Side-chain edits in a minibinder against a HicB family protein

The target is a HicB family toxin-antitoxin protein from Mycobacteriales.

Target sequence: MNKTYEVRVTRDGRWWMVRIPELDELTQARRIGEVPRMAREAVALHLGVPVDRVAVEVTIEVADLPVSELIRAVLEHRSRAEELAKQALAESKSLARELASRDVPMRDIGEMLHLSHQRVHQLVEK

Starting binder sequence: MTVKRLERHLAAWERILRKIVKMLAAGPNREPLLRILAFYQREYRESEAALRRAKREEERRAA

Folding the sequences together gives this model.
């Protein structure tokens, strides 16, 4: 329903320049976090509509660096690392409980899994 | 920074201010526009002051 406007953002001195090419509009922001608001307000003012009916998609470019693509890659890799950590935790919990049920002392379980005694207690008891 | 860059920034604020004033004169929903106006007026004043400082510095270097 609401059209999404493309917003191109570049650095100019201390400012983020915010362009909406489709409307030939330009605004600016001091901080990158303000960019979506500034862009939506510029579009809303151009069209004469309430700002809450405006959607934007922001692409950031610093010099010739494709910042948005690089950020996406960083966030994807970070997300994958978080999922792998969850998997390792679940596997550690399962194995720690299995070993405890076979009467392996918690101290030895910790040395086998490279975990502190406190951490092994948390995995087995909770 | 440079006078020319600051003039571009000031012009950008002025364009937005003109749109807000035009909409205030033409229609309803004045309260949201008045909030936006206050923000852009403040930004304009800050940019104008920065431009004045930059022009003074440019004159000092030329002297």
């Amino acid at each position: 329903m609401n059209k999404t406007y493309e917003v191109r953002v570049t650095r100019d001195g201390r400012w983020w320049m915010v362009r909406i090419p489709e409307l030939d509009e330009l605004t600016q922001a001091r901080r990158i976090g303000e960019v979506p608001r500034m862009a939506r307000e510029a579009v809303a003012l151009h069209l004469g509509v309430p700002v809450d009916r405006v959607a934007v998609e922001v692409t950031i470019e610093v010099a010739d660096l494709p910042v948005s693509e690089l950020i996406r890659a960083v966030l994807e890799h970070r997300s994958r690392a978080e999922e792998l950590a969850k998997q390792a935790l679940a596997e550690s919990k399962s194995l720690a409980r299995e070993l405890a049920s076979r009467d392996v002392p918690m101290r030895d379980i910790g040395e086998m899994l490279h975990l502190s005694h406190q951490r092994v207690h948390q995995l087995v008891e909770k | 920074m440079t006078v020319k860059r600051l003039e571009r920034h000031l012009a950008a604020w002025e364009r937005i201010l003109r749109k807000i004033v035009k909409m205030l004169a033409a229609g309803p929903n004045r309260e949201p526009l008045l909030r936006i106006l206050a923000f852009y007026q403040r930004e304009y004043r800050e940019s104008e002051a920065a431009l004045r400082r930059a022009k003074r510095e440019e004159e000092r270097r030329a002297a």

All structures and binding effects here are computed, and only experiments could confirm them.

Round 1. M1R replaces the binder's Met1, a loop residue resting against target Arg14. Note on M1R: predicted binding stays about the same, so the starting sequence remains the working design. Arg1 finds no lasting partner, which suggests that the original contact contributes little.

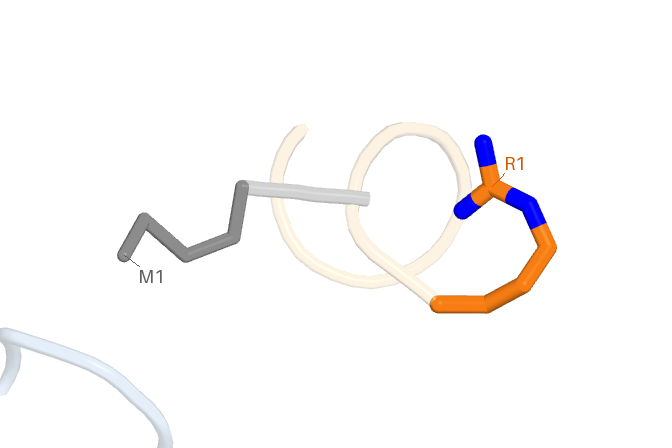
M1R is shown with the old side chain gray and the new one orange; target residues, blue in other close-ups, are too distant to draw. These views use one predicted model apiece and draw its polar contacts as dashes; the text counts only contacts that most of the models share.

Round 2. F39D and Y40G remove neighboring aromatics from binder helix 2. Both pack against target Met38, and Tyr40 also hydrogen-bonds to target Glu41. In the prediction, this variant seems to bind far less strongly than the working design, and it is dropped. It cannot be placed reliably on the target, plausibly because Met38 loses its nonpolar cover.

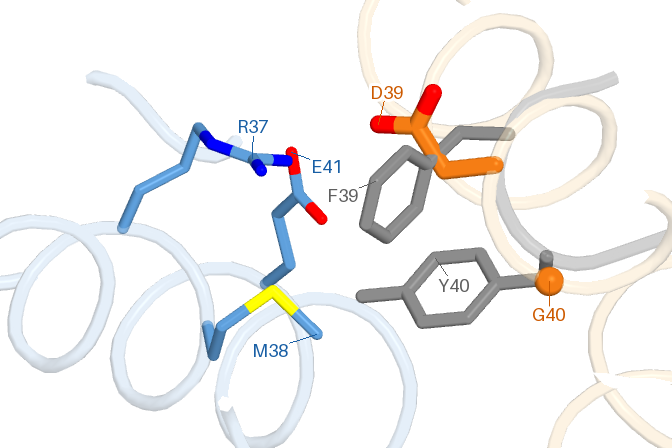
F39D and Y40G are overlaid on the earlier pose beside target Arg37, Met38 and Glu41.

Round 3. Y40R changes only the tyrosine contacting target Met38 and Glu41. Its computed effect is strongly unfavorable, so Tyr40 stays. No dependable binding mode emerges. Although arginine could pair with glutamate, opposite charge apparently cannot substitute for the tyrosine's fit.

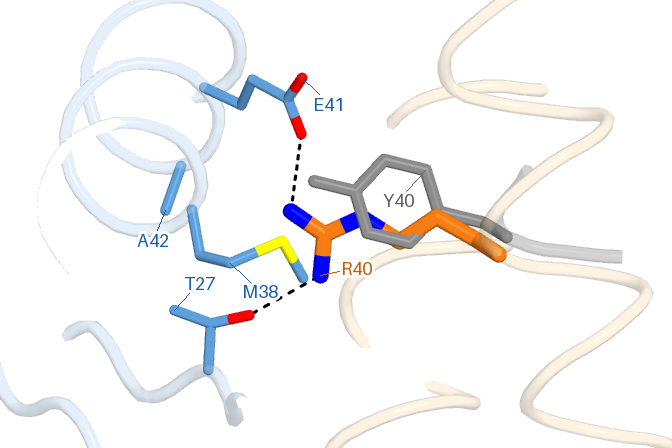
Y40R appears with target Thr27, Met38, Glu41 and Ala42.

Round 4. L33K and S47R add positive charges to helix 2, where Leu33 grazes target Leu45 and Ser47 grazes target Trp15. As a variant of the working design, this is a much weaker predicted binder and is set aside. Its placement is uncertain, and such faint original contacts do not explain the loss.

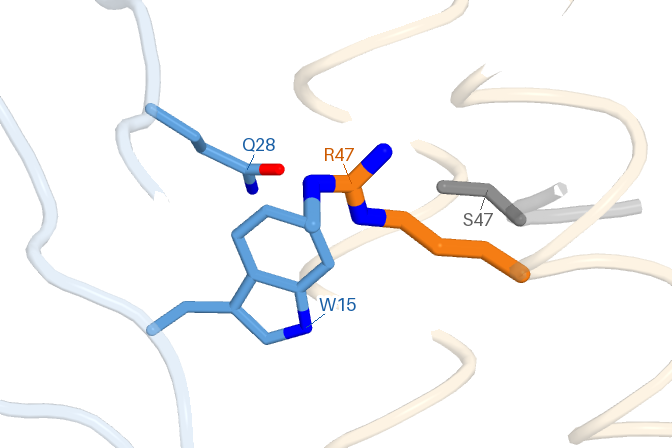
S47R appears with target Trp15 and Gln28.

Round 5. R15Y and I16T alter binder helix 1, where Arg15 forms a salt bridge with target Glu25 and Ile16 lies against target Thr27. Note on this pair: predicted binding falls sharply, and neither edit is kept. The geometry is unresolved; losing the charge pair, the nonpolar packing or both could be responsible.

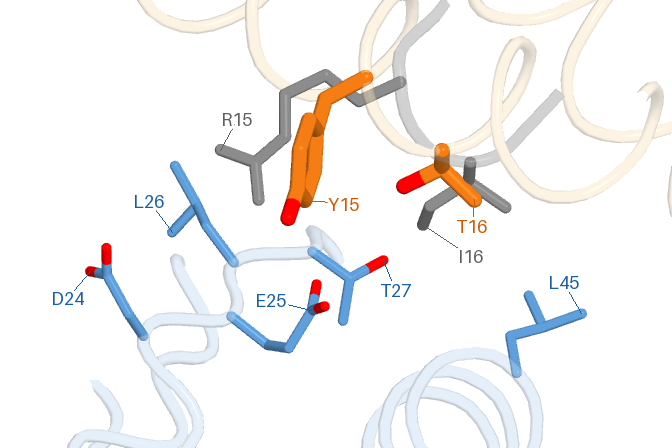
R15Y and I16T are shown near target Glu25, Leu26, Thr27 and Leu45.

Round 6. F39E and E46R alter helix 2, where Phe39 meets target Met38 and Glu46 brushes target Arg30. The modelled variant seems to bind about as strongly as the working design, which stands. Glu39 forms a salt bridge with target Arg37 but approaches the like-charged target Glu41, Arg46 sits near Arg30, and binder Arg15 loses its bridge. Gains and penalties may cancel.

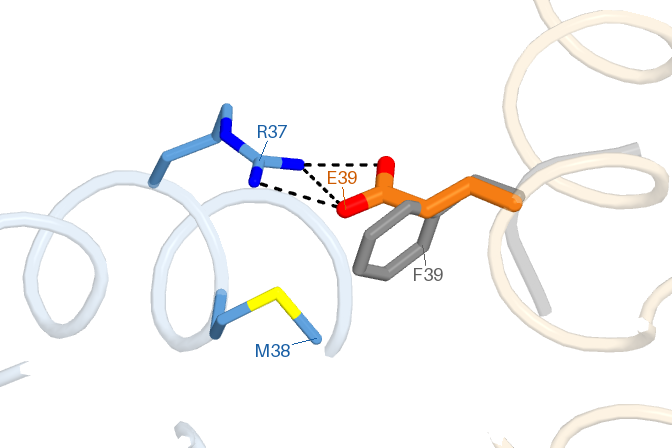
F39E appears with target Arg37 and Met38.

Round 7. W13F and M23Q change helix 1. Trp13 nestles against target Trp15, Gln28 and Met38, and Met23 against target Leu45 and Gly48. The predicted effect is very unfavorable, and both edits are discarded. No trustworthy complex results. The smaller ring may underfill its site, though the glutamine's share cannot be separated.

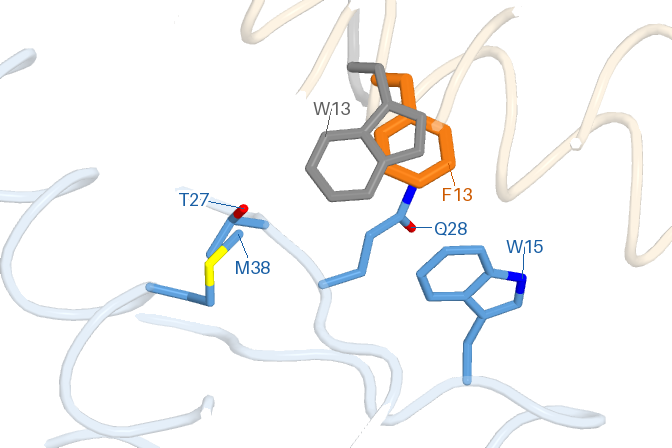
W13F is shown among target Trp15, Thr27, Gln28 and Met38.

Round 8. I16Y enlarges the helix 1 side chain touching target Thr27. As a variant of the working design, I16Y is expected to be a far weaker binder, so Ile16 remains. The variant has no well-defined position, perhaps because the ring is too bulky to fit against the target's strand.

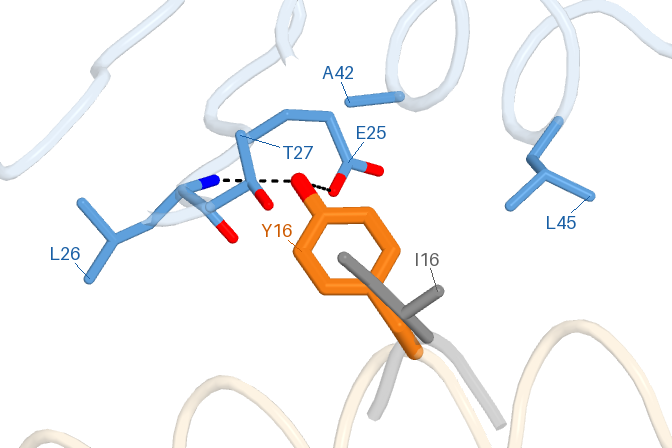
I16Y appears with target Leu26, Thr27, Ala42 and Leu45.

Round 9. L33Y and Y40N replace the helix 2 leucine skimming target Leu45 and the tyrosine engaging target Met38 and Glu41. Note on these edits: computed binding goes down, and they are dropped. New contacts cannot be assigned, but losing the ring at position 40 is a plausible cause.

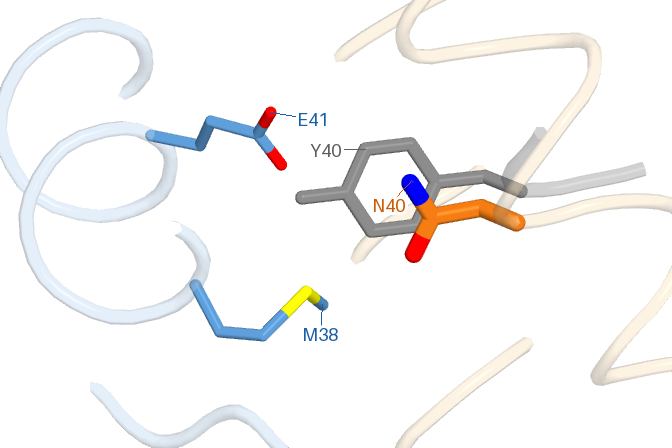
Y40N appears with target Met38 and Glu41.

Round 10. F39W and Y40F keep both partners of target Met38 aromatic, enlarging one and removing the other's hydroxyl, which bonds to target Glu41. By prediction, the variant seems to bind much less strongly than the working design and is not retained. Its arrangement is uncertain. Aromatic character alone appears insufficient: the hydroxyl may matter, or tryptophan may crowd the site.

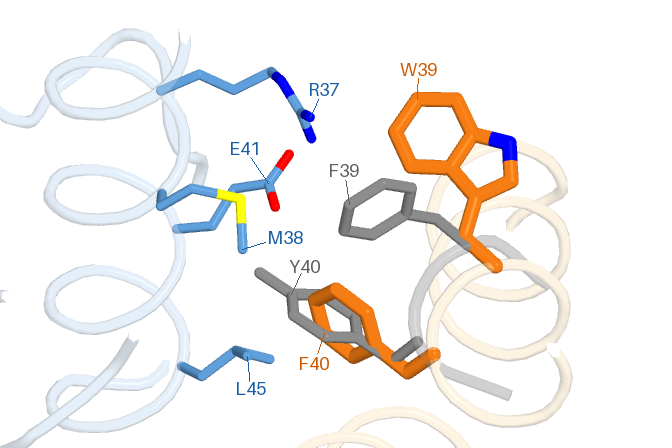
F39W and Y40F are overlaid on the earlier pose beside target Arg37, Met38, Glu41 and Leu45.

Round 11. I36M exchanges a branched helix 2 residue, lying against target Glu41, for an unbranched one. The predicted effect is favorable, and I36M enters the working design. Met36 keeps that contact and also reaches target Leu45, so its length and flexibility probably improve nonpolar packing.

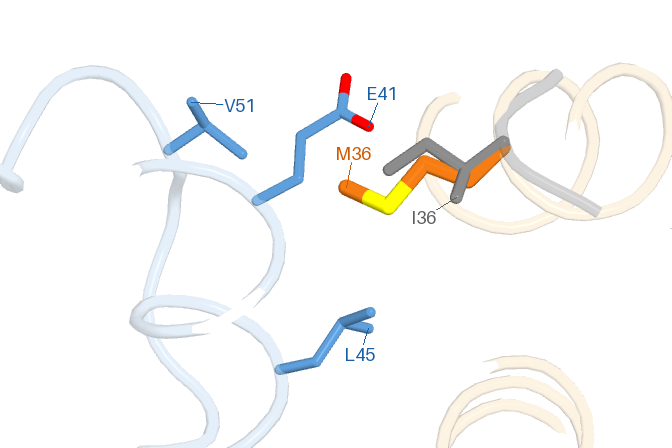
I36M is shown with target Glu41, Leu45 and Val51.

Round 12. F39D and Y40L replace the helix 2 rings covering target Met38 and remove the hydrogen bond to target Glu41. As a variant of the working design, this is a far weaker binder by computation and is discarded. No reliable structure emerges; leucine's nonpolar bulk apparently does not suffice, at least beside Asp39.

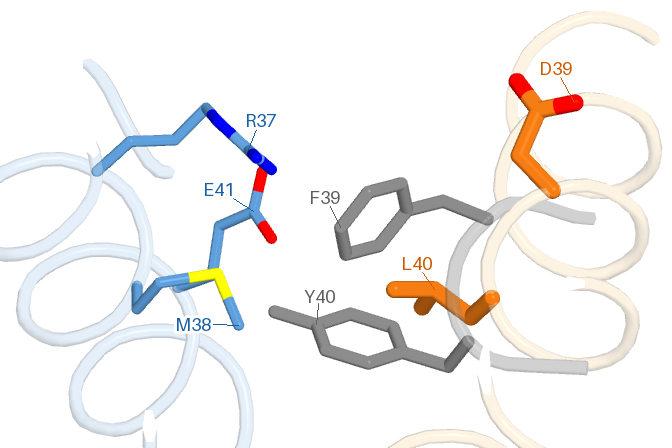
F39D and Y40L are overlaid on the earlier pose beside target Arg37, Met38 and Glu41.

Round 13. H9E and F39L affect both helices. His9 touches target Trp15, Met17 and Gln28, hydrogen-bonding to Trp15 and Gln28, while Phe39 rests on target Met38. Note on the pair: predicted binding drops steeply, so the working design stands. The contacts are unresolved, but Glu9 might be repelled by nearby target Asp12, and Leu39 may also contribute.

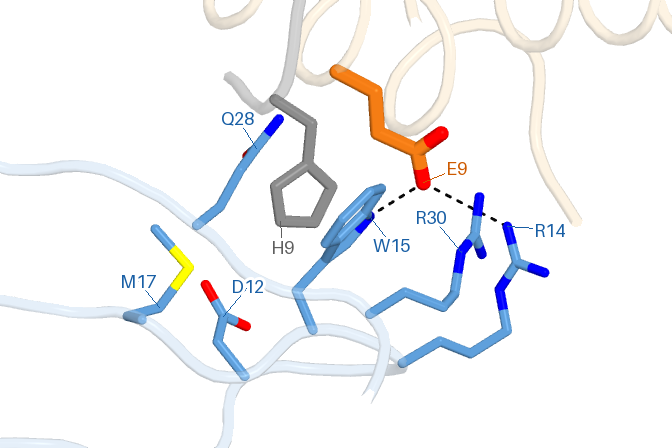
H9E appears with target Asp12, Trp15, Met17 and Gln28.

Round 14. M1V and I20T change the first residue, now only grazing target Arg14, and a helix 1 contact with target Leu45. The modelled variant seems to bind about as well as the working design and is not adopted. Thr20 only brushes Leu45, and binder Lys19 stops packing there, but binder Ile16 gains target Ala42, possibly compensating.

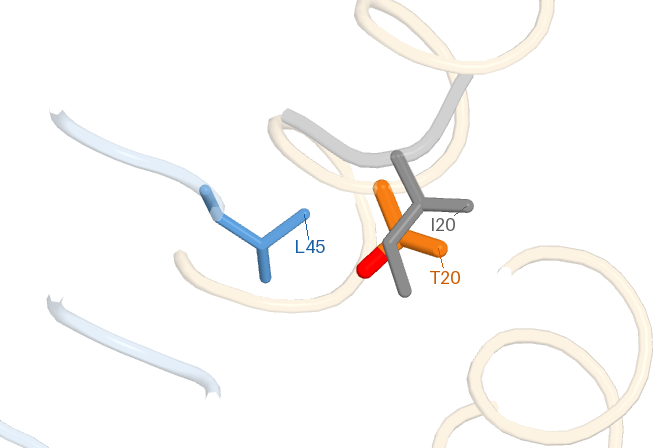
I20T appears beside target Leu45.

Round 15. A12I and R15K alter helix 1, where Ala12 touches target Gln28 and Arg15 pairs with target Glu25. The computed effect is strongly favorable, and both edits join the working design. Ile12 spans target Leu26, Thr27 and Gln28, whereas Lys15 scarcely reaches Glu25. Broader packing along the strand is the likely reason, although neither edit is tested alone.

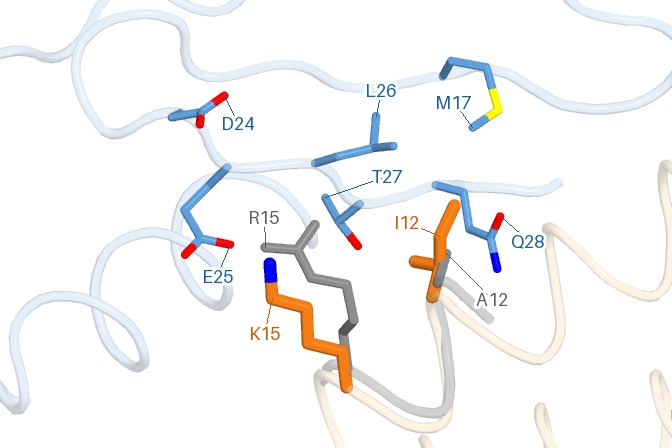
A12I and R15K are shown with target Glu25, Leu26, Thr27 and Gln28.

Round 16. H9N and W13D replace helix 1 residues that both contact target Trp15 and Gln28; His9 also touches target Met17, and Trp13 target Met38. As a variant of the working design, this is a weaker predicted binder and is dropped. Asn9 preserves the hydrogen bonds but leaves Met17. Asp13 hydrogen-bonds to Gln28 but loses the tryptophan's packing, which probably outweighs contacts gained elsewhere.

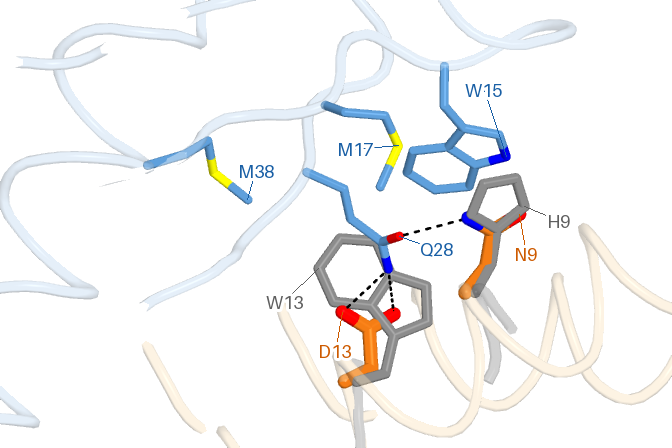
H9N and W13D appear with target Trp15, Met17, Gln28 and Met38.

Round 17. H9N now comes with N29D, changing the same histidine and a binder loop residue that skims target Pro50. Note on this combination: predicted binding holds level, and the working design is unchanged. Asn9 again keeps the hydrogen bonds, Asp29 has no stable partner, and binder Lys15 and Glu46 gain salt bridges. Asparagine thus appears tolerated, pointing to W13D as the main liability in round 16.

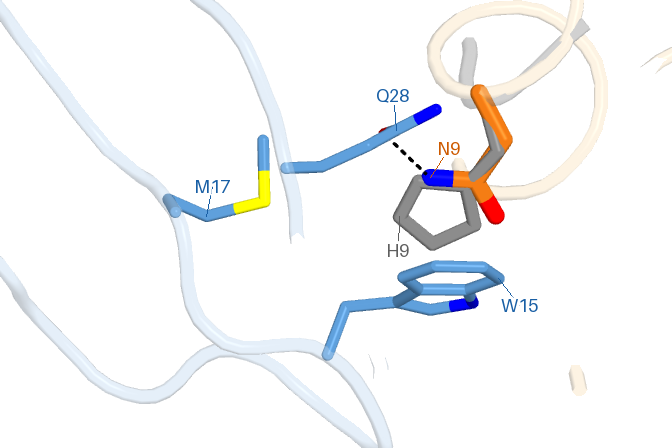
H9N appears with target Trp15, Met17 and Gln28.

Round 18. M23N and P32E replace the helix 1 methionine lying against target Leu45 and Gly48 and a helix 2 proline with no persistent contact. In the prediction, the variant seems to bind more strongly than the working design, and both edits are carried forward. Asn23 rests against target Leu45 and Glu32 against target Val51, each hydrogen-bonding to its partner's backbone. Binder Asn29 settles onto target Pro50, while binder Lys19 leaves Leu45. Either backbone bond could underlie the gain.

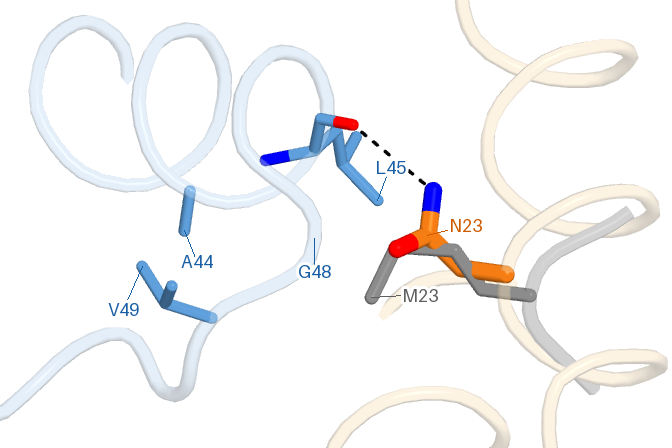
M23N is shown with target Ala44, Leu45, Gly48 and Val49.

Round 19. R5H and M36N change the helix 1 arginine paired with target Asp12 and the helix 2 methionine spanning target Glu41 and Leu45. The predicted effect is unfavorable, and neither is kept. His5 only grazes Asp12, Asn36 only grazes Glu41, and binder His9 loses its hydrogen bond to target Trp15. These losses probably outweigh packing gained elsewhere.

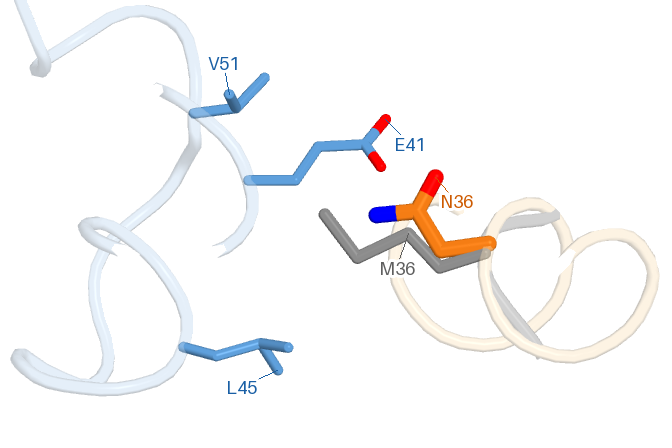
M36N appears with target Glu41, Leu45 and Val51.

The best design overall comes from round 18. It carries A12I, R15K, M23N, P32E and I36M, has a confidently modelled interface, and is predicted to bind far better than the start.

Final binder sequence: MTVKRLERHLAIWEKILRKIVKNLAAGPNREELLRMLAFYQREYRESEAALRRAKREEERRAA

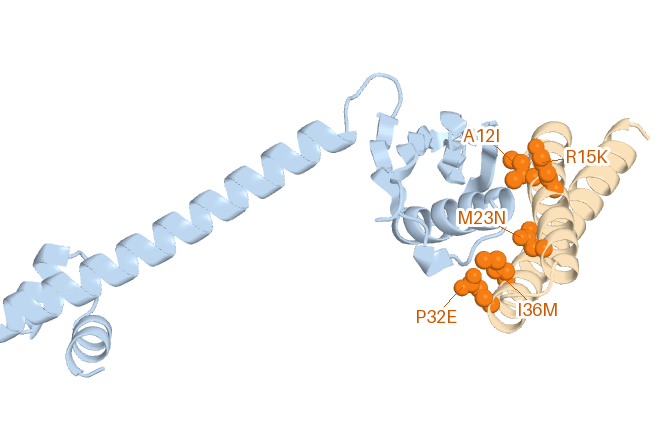
The final complex shows the target in pale blue and the binder in pale orange, with changed side chains as orange spheres.

Along the target's strands, the predictions favor closely fitted nonpolar side chains: binder Ile12 across target Leu26 to Gln28, binder Trp13 against target Trp15, Gln28 and Met38, and isoleucine at binder position 16. Binder position 9 suits histidine or asparagine, which hydrogen-bond to target Trp15 and Gln28. Positive residues complete this face, with binder Arg5 and Arg8 pairing with target Asp12, and binder Lys19 with target Glu25.

Along the target's helix, they favor binder Tyr40 against target Met38 and Glu41, and a flexible binder Met36 reaching target Leu45. Binder Asn23 and Glu32, favored as a pair, supply polar groups for the target backbone at Leu45 and Val51. Binder positions 1, 20 and 39 tolerate some substitutions in the combinations tried.

The predictions argue against tyrosine at binder position 16 and against replacing Tyr40, since every variant lacking it fares worse. With less certainty, because the edits come in pairs, they also discourage shrinking Trp13, placing an acid at position 9, adding positive charges at positions 33 and 47, and shortening Arg5 and Met36 together.